# Minibinder mutants against a bacterial DUF1934 family protein

Target sequence: MENNVNIQTKQVVKQHGNKEKFSHSTQGSWQKRNAEFIRYNEQIDEAQVQVTVKIEDSGVKIIRKGDIKMNLHFVEGEDTITLYEITGGRIPLTVRTHSIIQFVTADGGKLKVHYDLIQDEEKMGTYQYEIIYKEIAK

Starting binder, 86 residues: EEELKFIFDNMSKEELFEAAFALFKELFPSFKSSFNSDNSDNDDVFREIRRIFFRLLFRYEFGSDKVTKEEIKEFALMILRFRRRQ

The site on this DUF1934 family protein is built mostly from beta strands and the loops between them. Every structure and outcome here is a prediction, with no binding measurements behind it. Each mutant is made from the current lead, the best design so far, and compared with it. Target residues are labelled as such, and all others belong to the helical binder.

## 1. F21W+Y60E+F62Q

The mutations replace F21 in helix 2 and Y60 and F62 in helix 4. The starting binder has no reliable placement on the target, so their contacts are unknown. The predicted binding call is a loss. The mutant cannot be placed either, leaving no contacts to explain the result.

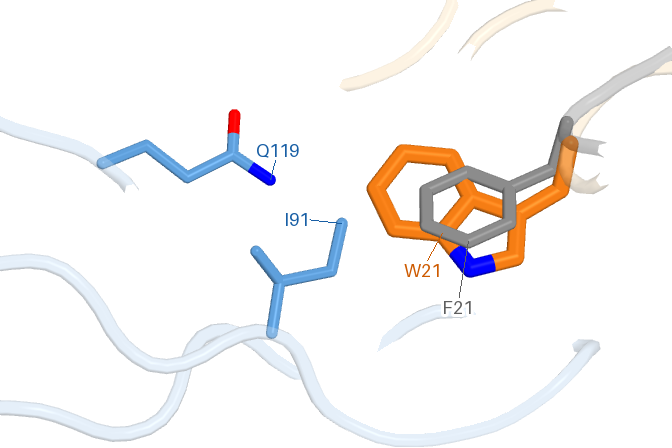
F21W near target I91 and Q119, with the old binder overlaid on the new pose (old side chain gray, new orange, target blue). Here and below, any dashes link polar atoms that lie close in one sampled model; a bond that most other predictions lack is treated as absent in the text.

## 2. F21V+R50Q+F58A+E61Y

F21 shrinks, and three helix 4 residues change, none with known contacts. This mutant's predicted binding underperforms the current lead, still the starting binder. Its position remains uncertain, so the cause is unclear.

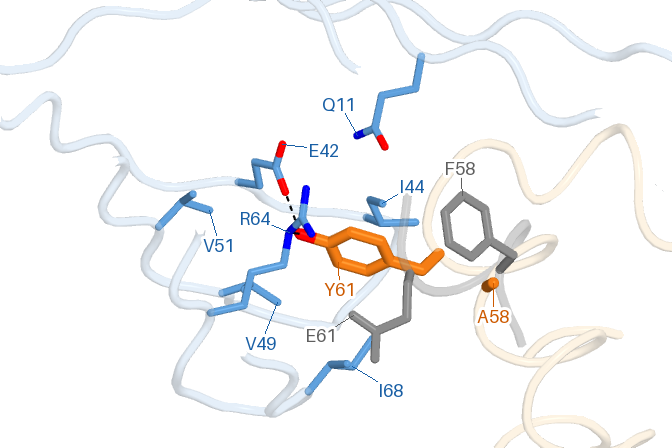
E61Y and F58A with target Q11, E42, I44, R64 and I68.

## 3. F58K+Y60I+E61M

Helix 4 trades two aromatics and a glutamate, all without assigned partners, for a lysine and two aliphatic residues. Assessed by modelling, the mutant binds less well than the current lead. Again, no dependable interface emerges to say why.

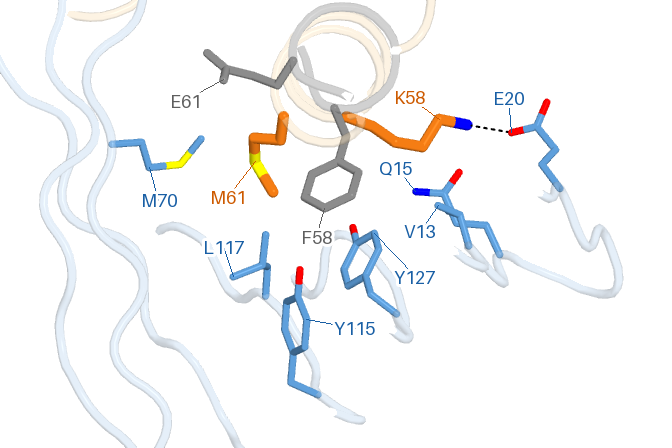
E61M and F58K with target V13, E20, L117 and Y127.

## 4. R47L+R51Y+F53M

Two arginines and a phenylalanine in helix 4 are replaced, their contacts likewise unknown. The thing to know about this set is that it strengthens the predicted interaction, and the mutant becomes the current lead.

The binder now has a defined pose. L47 rests against target E122, while Y51 hydrogen-bonds to that glutamate and packs against target H16 and M124. M53 makes no consistent contact. The leucine and tyrosine may offer better packing surfaces than flexible arginines, though their separate effects are untested.

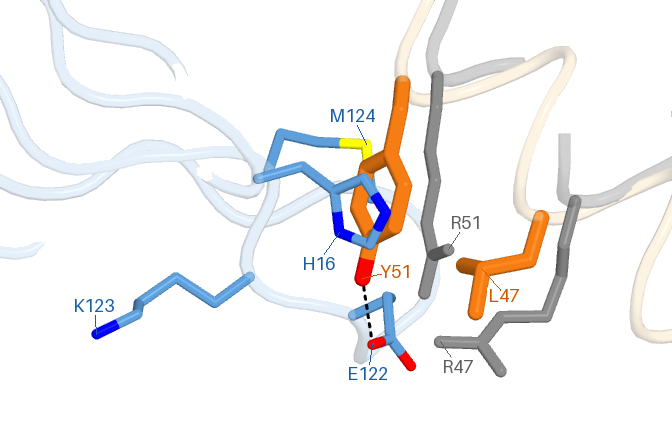
R51Y and R47L with target H16, E122, K123 and M124.

## 5. E18Q+F58A+G63D

E18 touches target T87, and F58 sits against target V13, M70, L117 and Y127. G63, in the loop after helix 4, only grazes target F22. Computationally, the mutant binds very unfavorably compared with the current lead. The defined pose is gone. Stripping the ring from a hydrophobic patch is a plausible cause, but the other mutations could contribute.

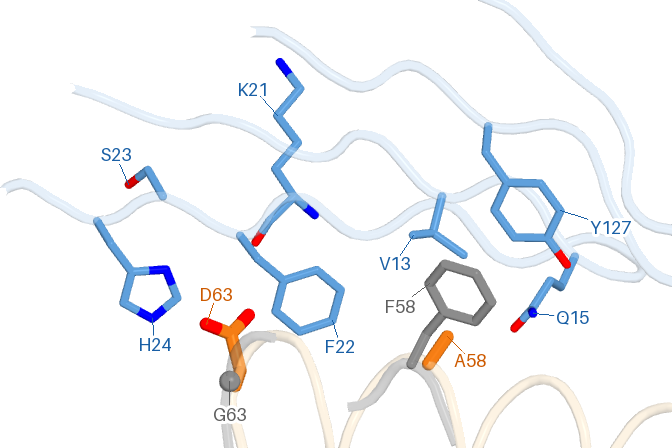
F58A and G63D overlaid on the lead's pose, with target V13, F22, H24 and Y127.

## 6. E18Q+F21V+Y51R+F58T

Alongside E18 and F58, this mutant changes F21, which lies against target Y84, I86, G89 and I91. It also reverts Y51, the partner of target H16, E122 and M124. The predicted binding call is a large loss, with no reliable pose. Removing three interface rings at once probably leaves too little packing surface.

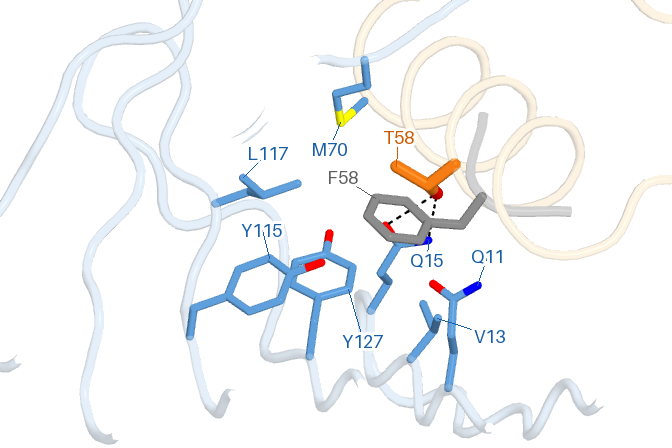
F58T with target V13, M70, L117 and Y127.

## 7. K13L+A22K+L47Q+R50D

In helix 2, K13 forms a salt bridge with target D45, and A22 touches target G88. L47 contacts target E122, while R50 hydrogen-bonds to target Q119 and lies along target E122 and M124. The mutant's modelled binding falls far below the current lead's, and its placement becomes uncertain. R50D may put a repelling charge beside the target's glutamate, and K13L gives up the salt bridge.

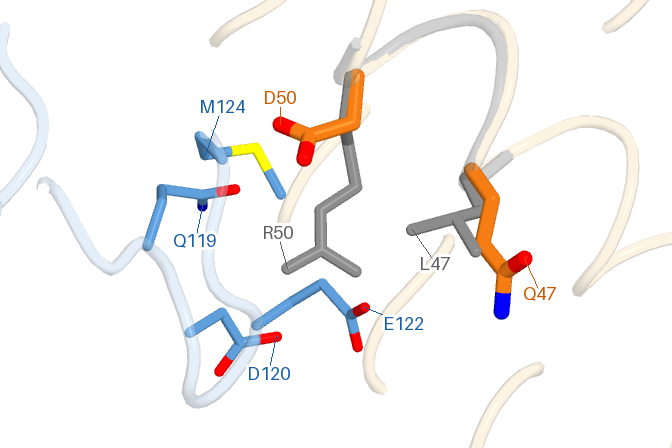
R50D and L47Q overlaid on the lead's pose, with target Q119, D120, E122 and M124.

## 8. F58Y+F62W

F58 gains a hydroxyl at its hydrophobic patch. F62, which contacts target Q11, F22 and R64, gains a larger ring. Assessed by modelling, the binder greatly underperforms the current lead and loses its defined pose. Aromatic character alone seems insufficient: the hydroxyl may be hard to bury, or the tryptophan may not fit.

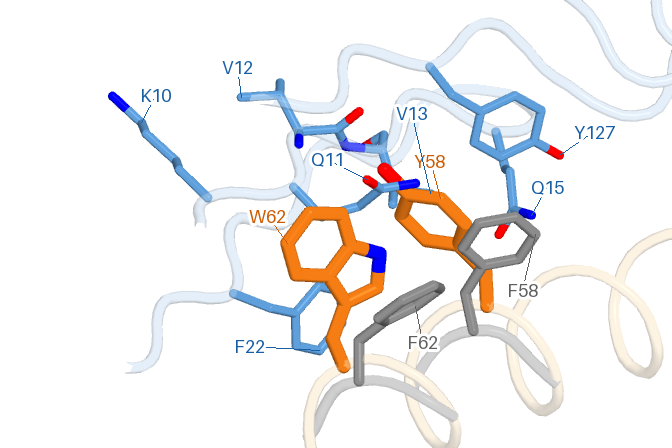
F58Y and F62W overlaid on the lead's pose, with target Q11, V13, Q15, F22 and Y127.

## 9. E14W+Y60F+F62Y

E14 sits against the like-charged target D67, Y60 touches target I68, and F62 contacts target Q11, F22 and R64. Together, the mutations greatly strengthen the predicted interaction, making this the current lead.

W14 covers target E46, A47 and I68, and F60 meets target I44 and D45. Y62 stays against target Q11 and F22, with a backbone hydrogen bond to target H24. S12 and E18 gain hydrogen bonds to target E46 and T87, respectively, while contacts with target M70 disappear. Exchanging charge repulsion for a broad ring at position 14 likely helps, but the credit belongs to the set.

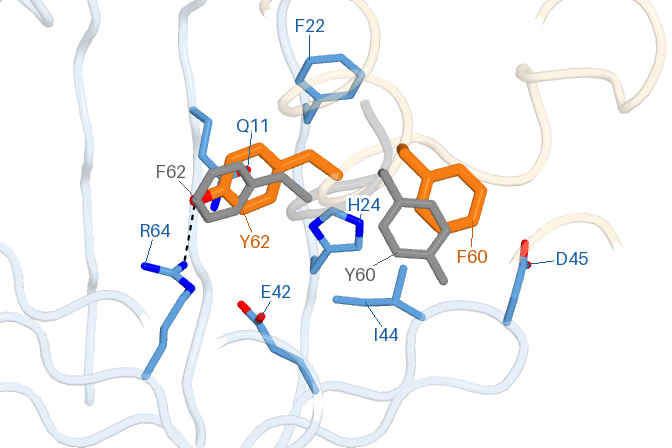
F62Y and Y60F with target Q11, F22, H24, I44 and D45.

## 10. E18Q+K25E

Both positions are in helix 2. E18 hydrogen-bonds to target T87, and K25 lies along target G89, R90 and I91. Computationally, the mutant binds favorably compared with the current lead and replaces it.

Q18 packs against target I86, and E25 touches only target G89. Elsewhere, F24 reaches target I91, and S64 hydrogen-bonds to the backbone of target D45. Removing a positive charge beside target R90 may help, although no salt bridge forms. The gain also suggests that E18Q was not the main problem in mutants 5 and 6.

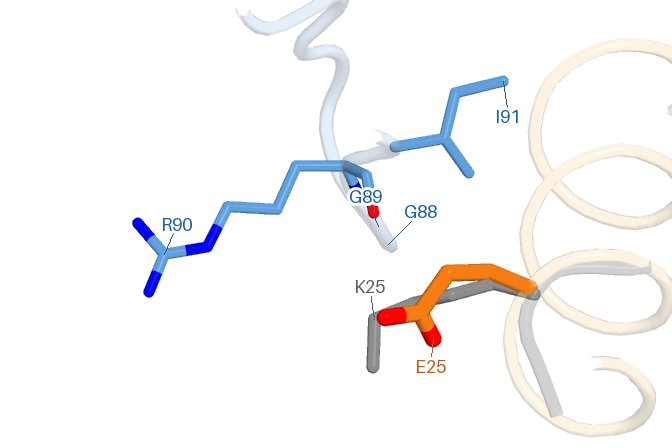
K25E with target G88, G89, R90 and I91.

## 11. K13R+F54Q

K13 now simply packs against target D45. F54, in helix 4, covers target L93, Q119 and M124, and makes a backbone hydrogen bond to target Q15. The predicted binding call is a large loss.

R13 forms a salt bridge with target D45, and Q54 adds hydrogen bonds to target H16 and Q119. However, Q54 no longer reaches target L93, and L47 and Y51 lose their packing on target E122. The new polar contacts apparently cannot make up for the ring's hydrophobic burial.

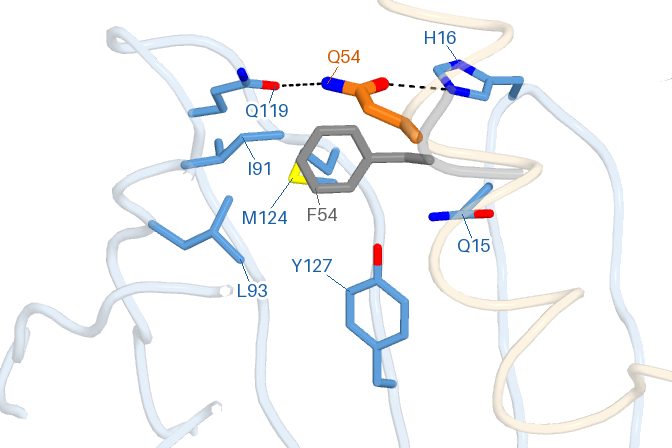
F54Q with target Q15, H16, L93, Q119 and M124.

## 12. F24N+R50V+L57Q

F24 touches target I91, L57 touches target Y84, and R50 hydrogen-bonds to target Q119. The mutant's predicted binding falls far short of the current lead's, and no reliable pose remains. Two greasy contacts turn polar, and valine cannot supply arginine's side-chain hydrogen bonds. Any of these could be responsible.

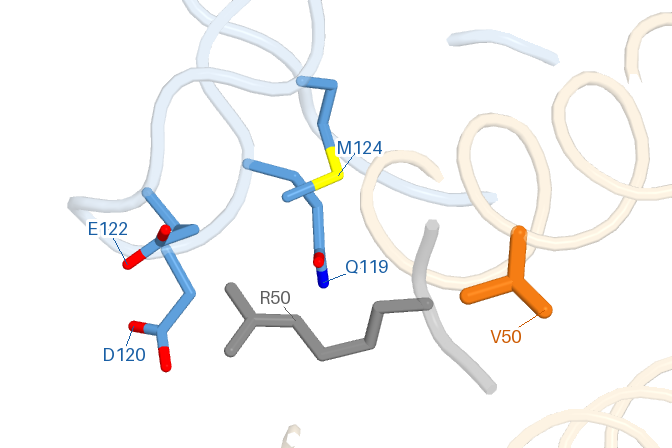
R50V overlaid on the lead's pose, with target Q119, D120, E122 and M124.

## 13. F24Y+E61Y+G63D+S64P

F24 contacts target I91. E61 pairs with target R64 and hydrogen-bonds to target Y84, but also sits near the acidic target E42. In the following loop, G63 brushes target F22, and S64 hydrogen-bonds to the backbone of target D45. Assessed by modelling, the binder outperforms the current lead and takes its place.

Y24 hydrogen-bonds to target Q119. Y61 hydrogen-bonds to both target E42 and R64 and packs against target I44 and I68. D63 meets target F22, P64 rests on target I44 and D45, and Y62 gains a hydrogen bond to target R64. A neutral hydroxyl plausibly suits the mixed charges around position 61, and proline may stiffen the loop, though neither is tested alone.

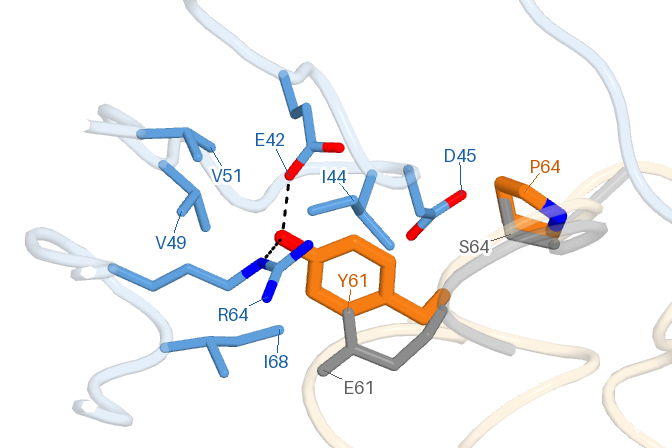
E61Y and S64P with target E42, I44, D45, R64 and I68.

## 14. S12N+F21M+R50M

S12, just before helix 2, hydrogen-bonds to target E46. F21 spans target Y84, I86 and G89 through I91. R50 hydrogen-bonds to the backbone of target Q119 and D120. These mutations sharply weaken the predicted interaction.

N12 keeps its bond, but M21 touches only target I86. M50 packs against target Q119 and M124 without hydrogen bonding. Methionine seems to replace neither the flat ring nor the arginine's donor groups.

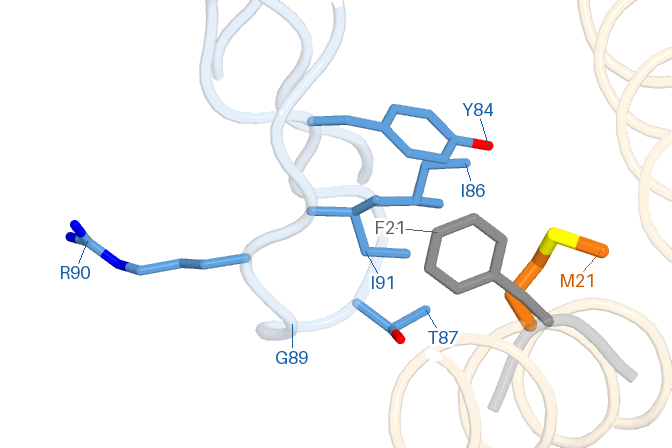
F21M with target Y84, I86, G89, R90 and I91.

## 15. R50Q+F58A

R50 holds the same stretch of target backbone, while F58 contacts target V13, L117 and Y127. Computationally, the mutant binds unfavorably compared with the current lead.

Q50 hydrogen-bonds to target Q119 but loses the backbone bonds, and A58 reaches only target V13. E25 also loses contact with target R90 and I91. Both replacements are probably too short to do the original jobs.

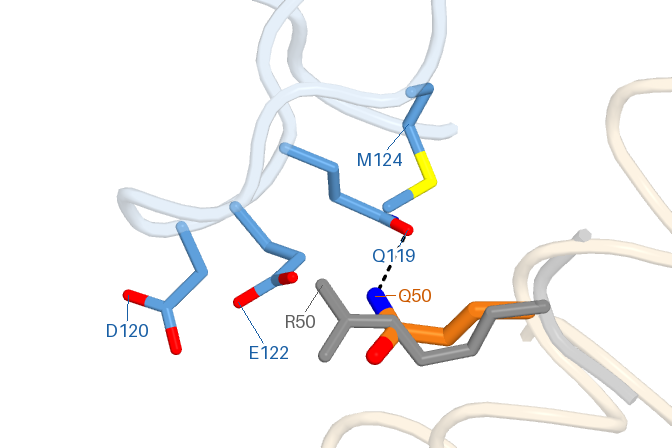
R50Q with target Q119, D120, E122 and M124.

## 16. F21V+R50Q+Y51R+F75L

F21 and R50 start with the contacts described for mutant 14, and Y51 engages target H16, E122 and M124. F75, in helix 5, has no lasting target contact. The predicted binding call is a loss.

V21 no longer reaches target Y84 or R90, Q50 again lacks the backbone bonds, and R51 touches only target H16. L75 stays off the interface. E25 gains a salt bridge with target R90, but this apparently does not offset the thinner contacts.

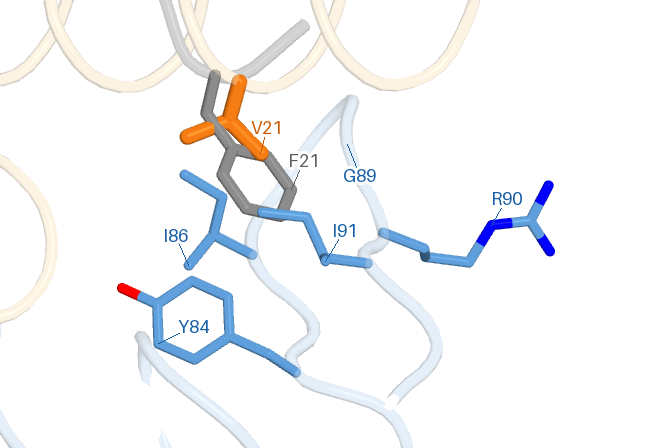
F21V with target Y84, I86, G89, R90 and I91.

## Best design

Mutant 13 is the best overall, with a confidently modelled interface and predicted binding far better than the start. It carries the mutations from mutants 4, 9, 10 and 13.

Final sequence: EEELKFIFDNMSKWELFQAAFALYEELFPSFKSSFNSDNSDNDDVFLEIRYIMFRLLFRFYYDPDKVTKEEIKEFALMILRFRRRQ

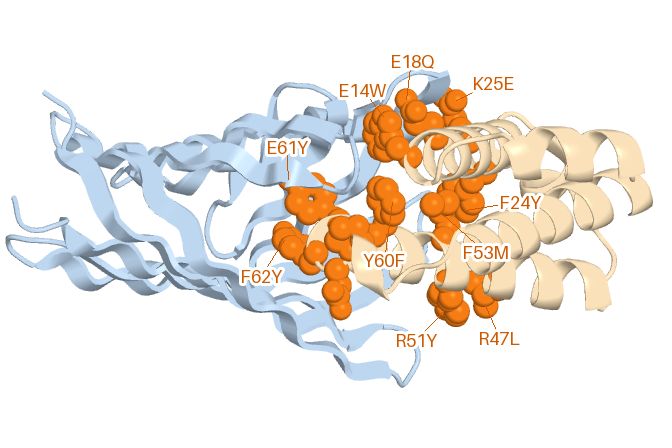
The final complex, with the target pale blue, the binder pale orange and the side chains that differ from the start as orange spheres.

## What the target wants

The predictions favor aromatic packing from helices 2 and 4. F21 covers the target's Y84 to I91 stretch, F54 meets target I91, L93 and M124, and F58 sits on target V13, L117 and Y127. W14 and F60 extend the packing to target I68 and I44, respectively.

Where polar and greasy groups mix, the predictions favor tyrosine, as at binder positions 24, 51, 61 and 62. Position 50 appears to need arginine's long hydrogen-bond donor to reach the backbone of target Q119 and D120.

They argue against smaller or more polar residues at 21, 54 and 58, and possibly against larger rings at 21 and 62. Like charges near target E42, D67, R90 and E122 also look best avoided. Because every mutant combines mutations, each single-position preference remains an inference.